Student: Which surface of the target, the putative mRNA interferase YoeB from Bacteroidota, does this nanobody cover?

Target: MEIEFSDQALKDLKYWKKTRNLKTQRRISDLLIAITASPFEGVGNPEKLKHQLTGYWSRKITKEHRIVYLPMIEKNTIIVISLRFHYS

Starting nanobody: QVQLQESGGGLVQPGGSLRLSCAASGDNFEDMIVGWYRQAPGHQRELVAVKLTELITIYTESVKGRFTISRDNARKMVYLQMNSLKPEDTAVYYCNARDLGGKDPGGGFDNYWGQGTQVTVSS

Structure prediction before any mutation:
């Protein structure tokens, strides 16, 4: 699977890099690896989103933060949308 | 503007090792996202390893535990250590750097690629 990052996801990555929060960055790395290996199952409580975000999925980073991503299986690509904050 | 030059490719037997190097020139290297991609004949280019931050690294499943990406910001270098090489690792390997325009309004999402280096794993 290829992985791509939205503008917001890249801003969020810059944020995590600046914080130097080792534990959270390690968690994000594990989740991204899991997403590319198996987009619909695995660690981080994969959740299919609804309504305006139909087709999107999330994984739990922490209580406050989620990874939101869009699996595009037909294009062999996963688009990471954001890596900060909780949607809803 | 960034220019990338790969080196270190070659022919190796299965189970062997290679270390790819990528020399970067230009500004803001330490703030860029760096990675290695590969393309075999008749296949789409695929992610091998991407170092998103100092601590966040992604590997494709097929190379996990065998390949290690690293970078040296002082020398503006990106490396890929490839161990336990297999015939299916045969491809042209491309260095990639992504500069997102930093804090500048209207900055583009510049993607920079090297010309590639051939890795061939064959008995």
């Amino acid at each position: 699977m290829e992985i791509e990052f939205s503008d917001q996801a890249l801003k969020d990555l810059k944020y995590w890099k600046k914080t130097r929060n080792l534990k959270t960055q390690r968690r994000i790395s594990d989740l991204l690896i899991a997403i590319t290996a198996s987009p619909f199952e695995g660690v981080g409580n994969p959740e299919k989103l609804k309504h305006q975000l139909t087709g999107y999925w999330s994984r739990k980073i922490t209580k406050e933060h989620r990874i939101v991503y869009l699996p595009m299986i037909e294009k062999n690509t996963i688009i990471v949308i954001s890596l900060r904050f909780h949607y809803s | 503007q960034v220019q990338l030059q790969e080196s270190g490719g070659g022919l190796v037997q299965p189970g062997g090792s290679l270390r790819l190097s990528c020399a970067a020139s230009g500004d803001n290297f330490e703030d860029m996202i760096v990675g290695w991609y590969r393309q075999a004949p008749g296949h789409q280019r695929e992610l091998v390893a991407v170092k998103l931050t100092e601590l966040i690294t992604i590997y494709t499943e097929s190379v996990k535990g065998r390949f290690t990406i690293s970078r040296d910001n002082a020398r503006k270098m990106v490396y890929l250590q490839m161990n336990s090489l297999k015939p299916e690792d045969t491809a042209v390997y491309y260095c990639n750097a992504r500069d997102l325009g930093g804090k500048d309004p209207g900055g583009g999402f510049d993607n920079y690629w090297g010309q590639g280096t051939q890795v061939t794993v064959s008995s």

Tutor: It covers the N-terminal strand around Ile3, Glu4 and Phe5, and the neighbouring helices carrying Leu13, Lys17, Gln25, Ile28 and Leu32. Nanobody numbering is sequential along the chain. All structures and binding effects here are computed, not measured.

Student: What does L52S do in the binder's CDR2?

Tutor: Computed binding goes down. Leu52 rests against target Phe5 and Leu13, whereas the serine mutant cannot be placed reliably. A small polar side chain probably leaves that hydrophobic patch poorly covered.

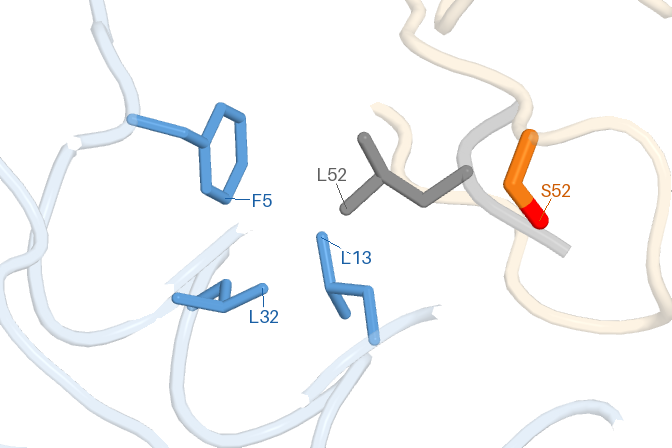
L52S near target Phe5, Leu13 and Leu32, with the old side chain gray, the new one orange and target residues blue. Throughout, dashed lines are the polar contacts of just the one model drawn; some don't hold up in repeat predictions, and the text doesn't count them.

Student: And E54T+I58L, in the same loop?

Tutor: That is a predicted loss. Binder Glu54 has no stable contact, and Ile58 sits against target Leu32. The mutant's position is uncertain, and either mutation could be responsible.

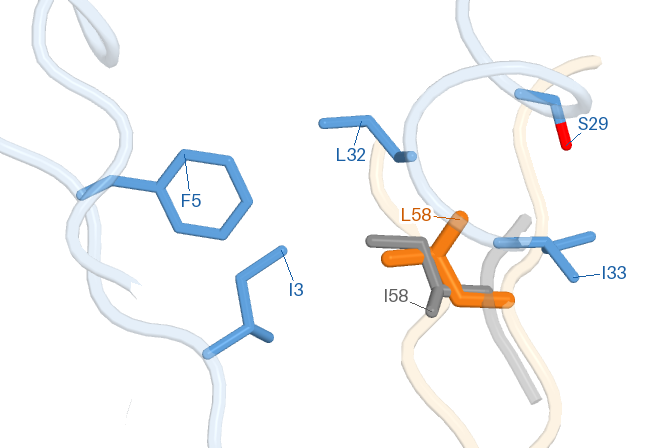
I58L with target Ile3, Phe5, Ser29, Leu32 and Ile33.

Student: How does F109W fare in CDR3?

Tutor: Predicted binding is essentially unchanged. The phenylalanine lies against target Asp7, and the larger tryptophan meets Leu10 instead, apparently an even trade.

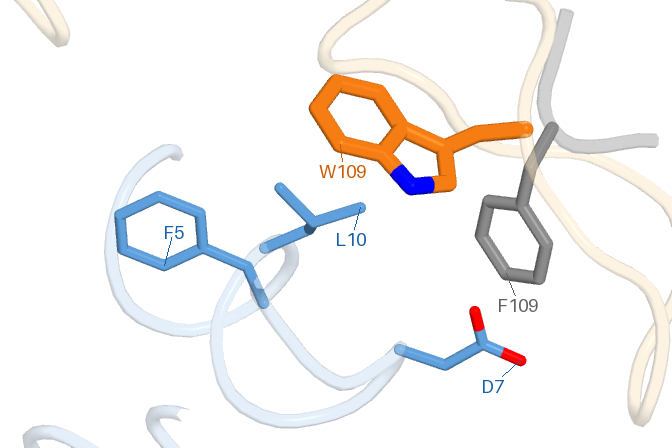
F109W beside target Phe5, Asp7 and Leu10.

Student: What about I56L+L100F+G102K, across CDR2 and CDR3?

Tutor: It ranks lower. In the starting design, Ile56 nestles against target Gln25, Ile28 and Ser29, Leu100 meets Leu10, and Gly102 grazes Lys14. No dependable arrangement emerges for the mutant. Altered shape or added positive charge could matter, but the effects are inseparable.

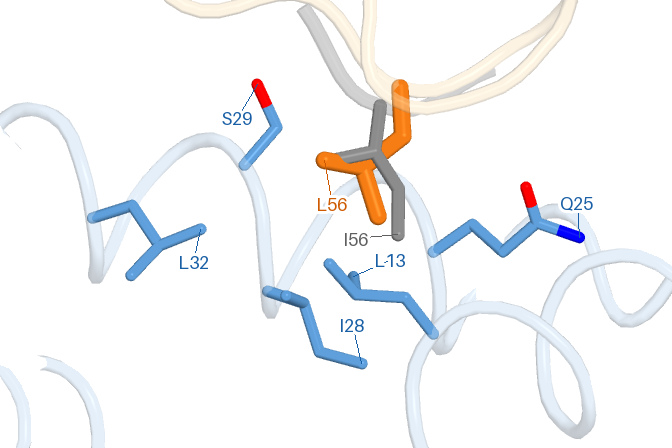
I56L among target Leu13, Gln25, Ile28, Ser29 and Leu32.

Student: What happens with Y59F in CDR2?

Tutor: Computed binding goes up, and this becomes the running best. The mutation removes a hydroxyl, but either ring only brushes target Ile33, so the contacts do not explain the gain.

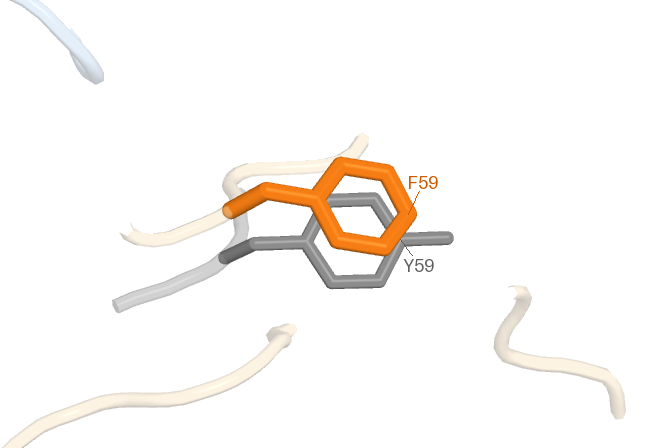
Y59F, with no target residue close enough to draw.

Student: And L52D+I56Y+G107N on top of that?

Tutor: The predicted loss is large, with no trustworthy placement. Aspartate puts charge where binder Leu52 covers target Phe5 and Leu13, and tyrosine adds bulk where Ile56 meets Gln25, Ile28 and Ser29. Either might hurt, and the CDR3 mutation cannot be excluded, although Gly107 has no regular partner.

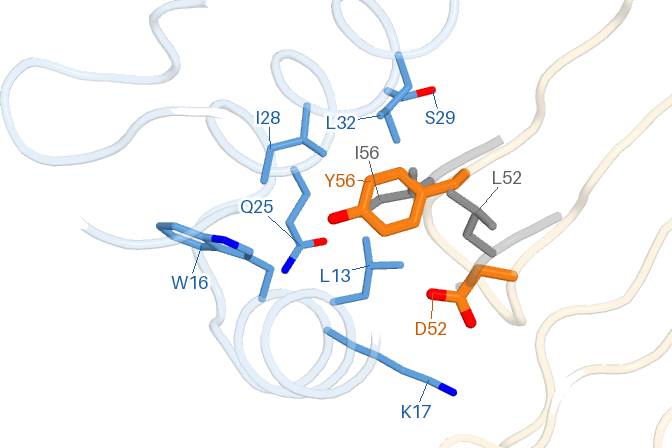
I56Y+L52D with target Leu13, Trp16, Lys17, Gln25, Ile28, Ser29 and Leu32.

Student: How does I58V compare with the running best?

Tutor: It ranks higher and is carried forward. Binder Ile58 by now touches target Leu32 and Ile33, and valine keeps both. The smaller branched side chain may fit more comfortably, though the contacts show no clear cause.

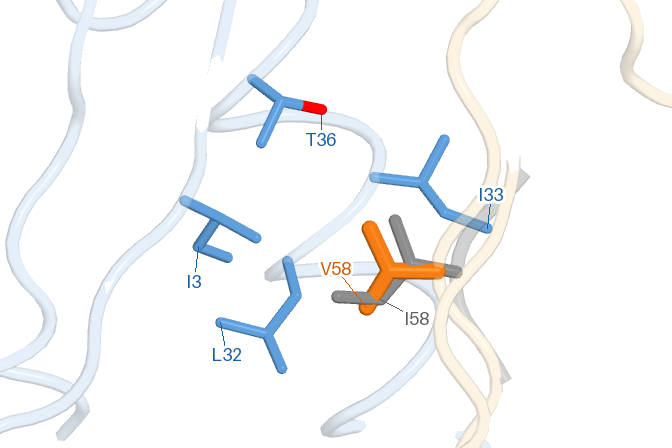
I58V near target Ile3, Leu32, Ile33 and Thr36.

Student: What about L55V, also in CDR2?

Tutor: Predicted binding is improved, so Val55 stays. Leucine leans on target Leu22 and Gln25, while valine lies against Gln25 and Arg26. The shorter side chain may settle better along that helix.

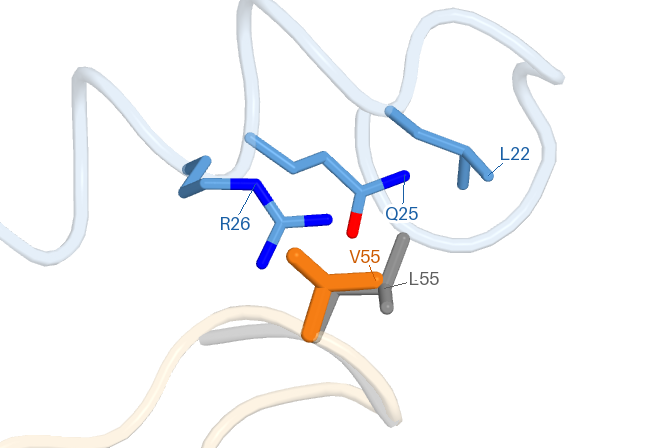
L55V beside target Leu22, Gln25 and Arg26.

Student: And L52V?

Tutor: Predicted binding is reduced. Valine keeps target Leu13 but loses Phe5. Taken with the serine mutant, this suggests that the position needs leucine's reach as well as its hydrophobicity.

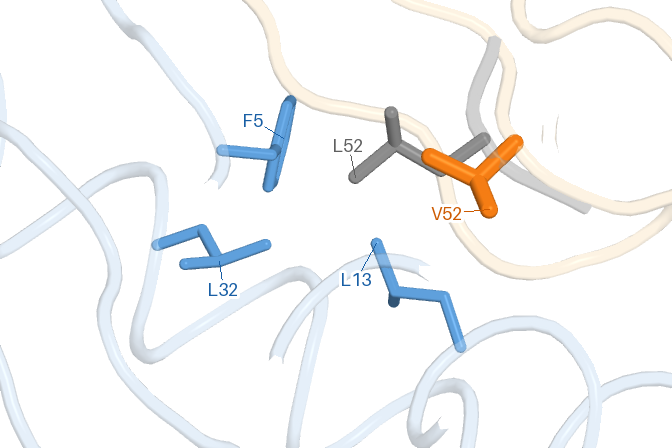
L52V facing target Phe5, Leu13 and Leu32.

Student: What does L100M do in CDR3?

Tutor: It brings a predicted gain and joins the running best. Leu100 now only skims target Leu10, Leu13 and Lys17, whereas methionine settles against Lys14, perhaps along its hydrocarbon stem. In the framework, Gln44 gains contact with target Asn76, and Leu47 forms a backbone hydrogen bond with Met1. Binder Glu30 loses its backbone hydrogen bond to Lys17, so the effect may be more than local.

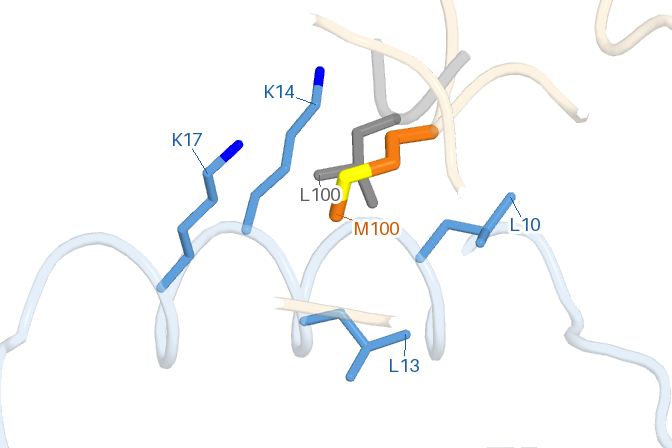
L100M among target Leu10, Leu13, Lys14 and Lys17.

Student: How about L52Y+T53I+V58D in CDR2?

Tutor: Computed binding goes down sharply, and the complex cannot be modelled with confidence. Tyrosine may crowd target Phe5 and Leu13. Isoleucine cannot make the side-chain hydrogen bond available to Thr53, which bonds to target Gln25 and touches Lys17. Aspartate brings charge to Leu32 and Ile33. Any of these could contribute.

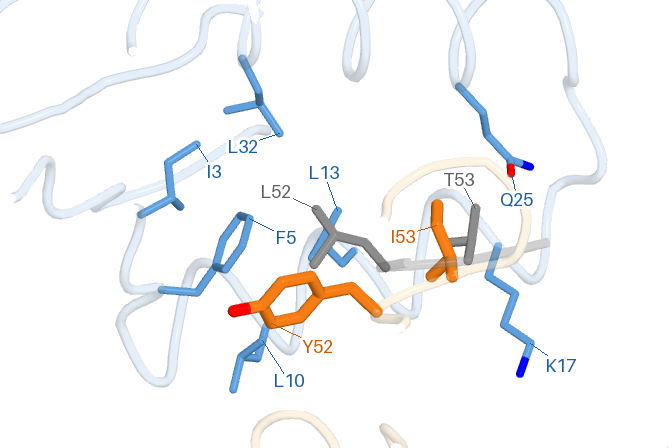
L52Y+T53I with target Ile3, Phe5, Leu10, Leu13, Lys17, Gln25 and Leu32.

Student: And G108L in CDR3?

Tutor: Predicted binding holds level, so it is not kept. Glycine has no steady partner, and leucine merely grazes target Phe5. Binder Met100 gains a backbone hydrogen bond to Lys14, without evident benefit.

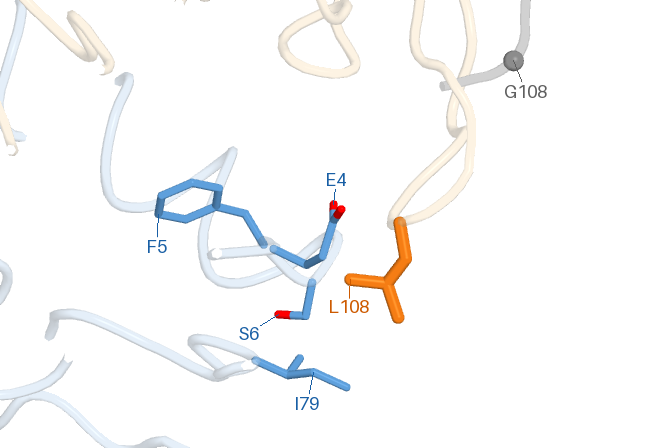
G108L near target Glu4, Phe5, Ser6 and Ile79, with the old binder laid onto the new pose.

Student: What about M100R?

Tutor: This mutant ranks lower. Methionine's contact with target Lys14 gives way to an arginine contact with Leu10. A positive charge may be unwelcome near Lys14 and Lys17.

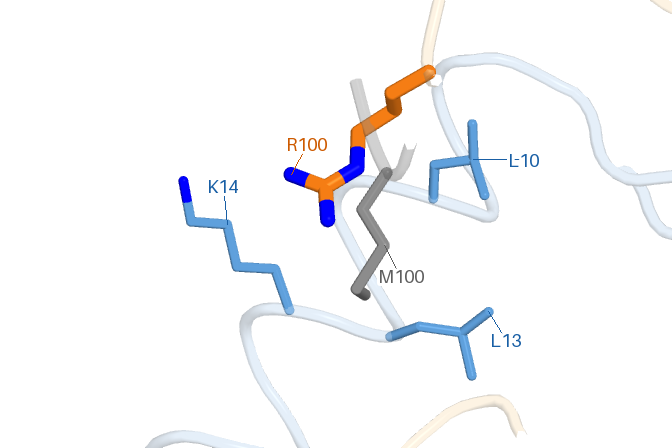
M100R beside target Leu10, Leu13 and Lys14.

Student: What does I56V do in CDR2?

Tutor: It causes a large predicted loss. Valine retains target Gln25 and Ser29 but no longer reaches Ile28, and binder Thr53 loses its contact with Lys17. Isoleucine's extra carbon seems to help seat the loop.

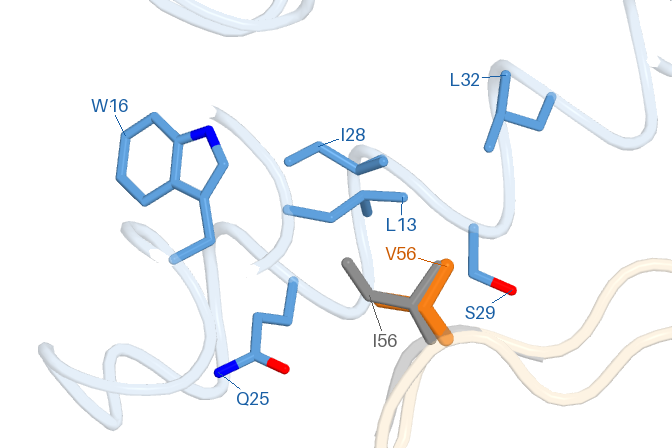
I56V among target Leu13, Trp16, Gln25, Ile28, Ser29 and Leu32.

Student: And R98K+F109A in CDR3?

Tutor: Predicted binding is improved, making this the running best. Lys98 preserves arginine's salt bridge with target Glu4, adds a hydrogen bond to the Ile3 backbone and lies against Phe5. Ala109 gives up the ring's contact with Asp7 and lightly touches Phe5 and Leu10. Binder Glu61 also meets target Ala37, and Asn111 hydrogen-bonds to Glu4. Smaller side chains may let the loop approach the strand, but neither mutation can take the credit alone.

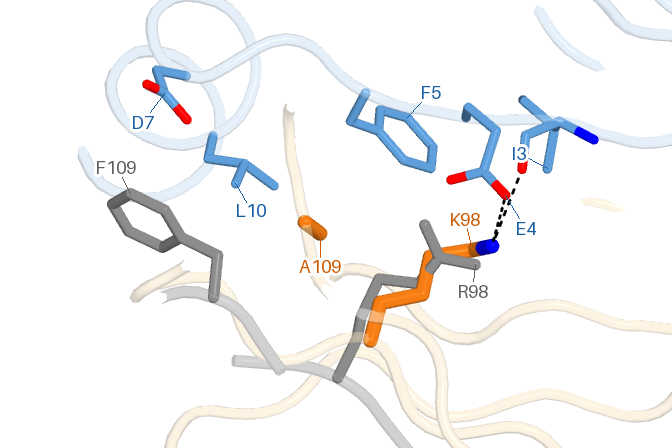
R98K+F109A with target Ile3, Glu4, Phe5, Asp7 and Leu10.

Student: How does K103R fare in that loop?

Tutor: It ranks about the same, so lysine stays. Both side chains are positive, and neither engages the target consistently.

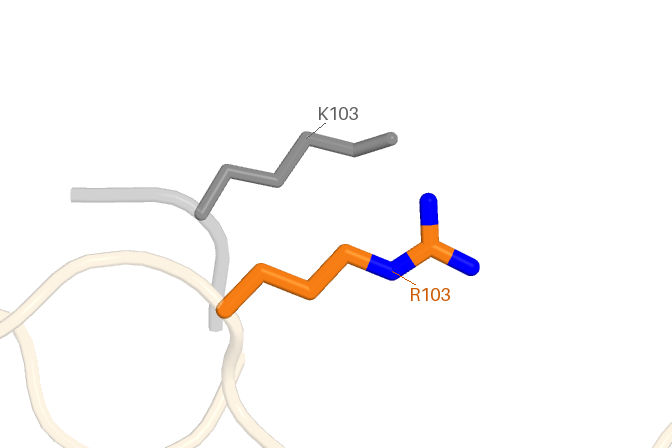
K103R, with no target residue near enough to show.

Student: What about T57I+G108L+D110P, spanning CDR2 and CDR3?

Tutor: Computed binding goes up, and all three are carried forward. Ile57 keeps threonine's backbone hydrogen bond to target Ser29. Gly108 only brushes Phe5 and Asp7, while Leu108 lies against Glu4, Ser6 and Ile79. Pro110, like the aspartate, has no lasting contact, though it may stiffen the loop. Binder Glu61 now meets target Ile33, Lys103 meets Asp7, and Gly107 forms a backbone hydrogen bond with Asp7. This mutant alone cannot show which mutation matters.

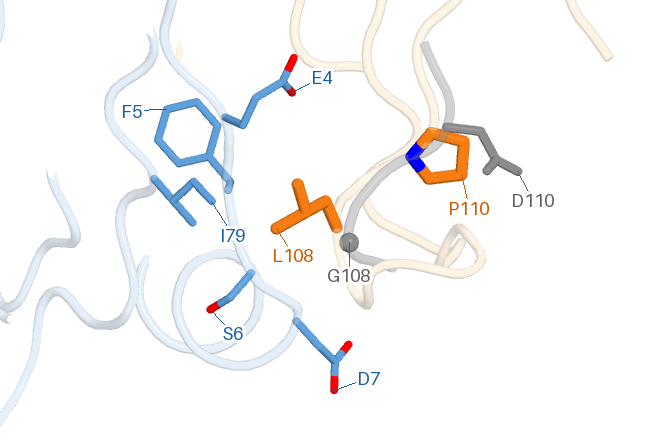
G108L+D110P near target Glu4, Phe5, Ser6, Asp7 and Ile79.

Student: And the reversion L108G?

Tutor: Predicted binding is about unchanged, and the running best keeps leucine. Glycine only skims target Phe5, Ser6 and Asp7, and binder Lys103 and Gly107 lose their hold on Asp7. Those contacts and the leucine's therefore look dispensable, suggesting that the preceding gain owes more to T57I, D110P or both.

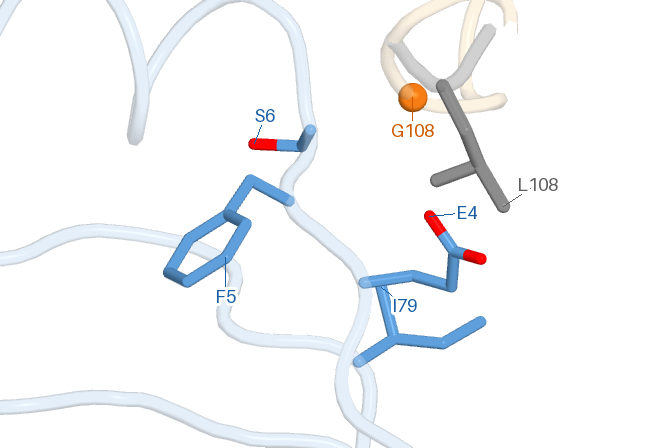
L108G beside target Glu4, Phe5, Ser6 and Ile79.

Student: Which design is best overall?

Tutor: The one carrying L55V+T57I+I58V+Y59F+R98K+L100M+G108L+F109A+D110P. It ranks far higher than the start in predicted binding, and its interface is modelled confidently.

Its sequence is: QVQLQESGGGLVQPGGSLRLSCAASGDNFEDMIVGWYRQAPGHQRELVAVKLTEVIIVFTESVKGRFTISRDNARKMVYLQMNSLKPEDTAVYYCNAKDMGGKDPGGLAPNYWGQGTQVTVSS

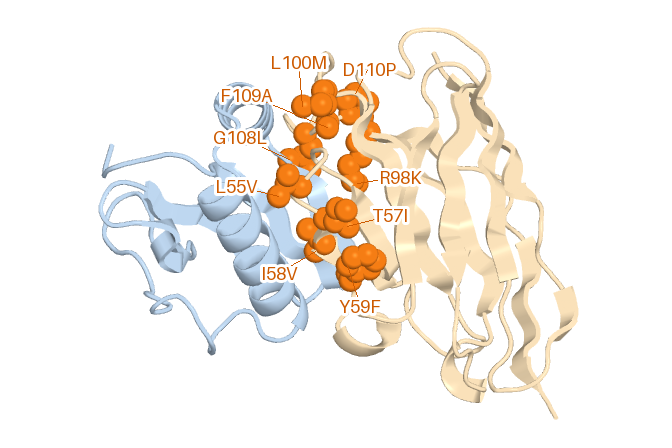
The whole final complex, with the target pale blue, the binder pale orange and side chains that differ from the start as orange spheres.

Student: So what does this target want from a binder?

Tutor: The predictions favor closely fitted hydrophobic side chains in CDR2: Leu52 reaching target Phe5 and Leu13, Ile56 reaching Ile28, and compact valines at 55 and 58 along the helix. Binder Thr53 supplies a hydrogen bond to Gln25, though its value is not isolated.

In CDR3, they favor flexible, uncharged Met100 against target Lys14, and Lys98 at Glu4 together with small Ala109. Framework Tyr37, Arg45 and Leu47 add contacts along the target's first residues. Phe59 and the Ile57 and Pro110 pairing are also favored, for unclear reasons, while extra bulk at 108 or 109 brings no clear benefit.

The predictions argue against shortening binder residues 52 or 56 and against arginine at 100. Charged or aromatic replacements at the CDR2 hydrophobic contacts also look risky, although that evidence comes only from combined mutations.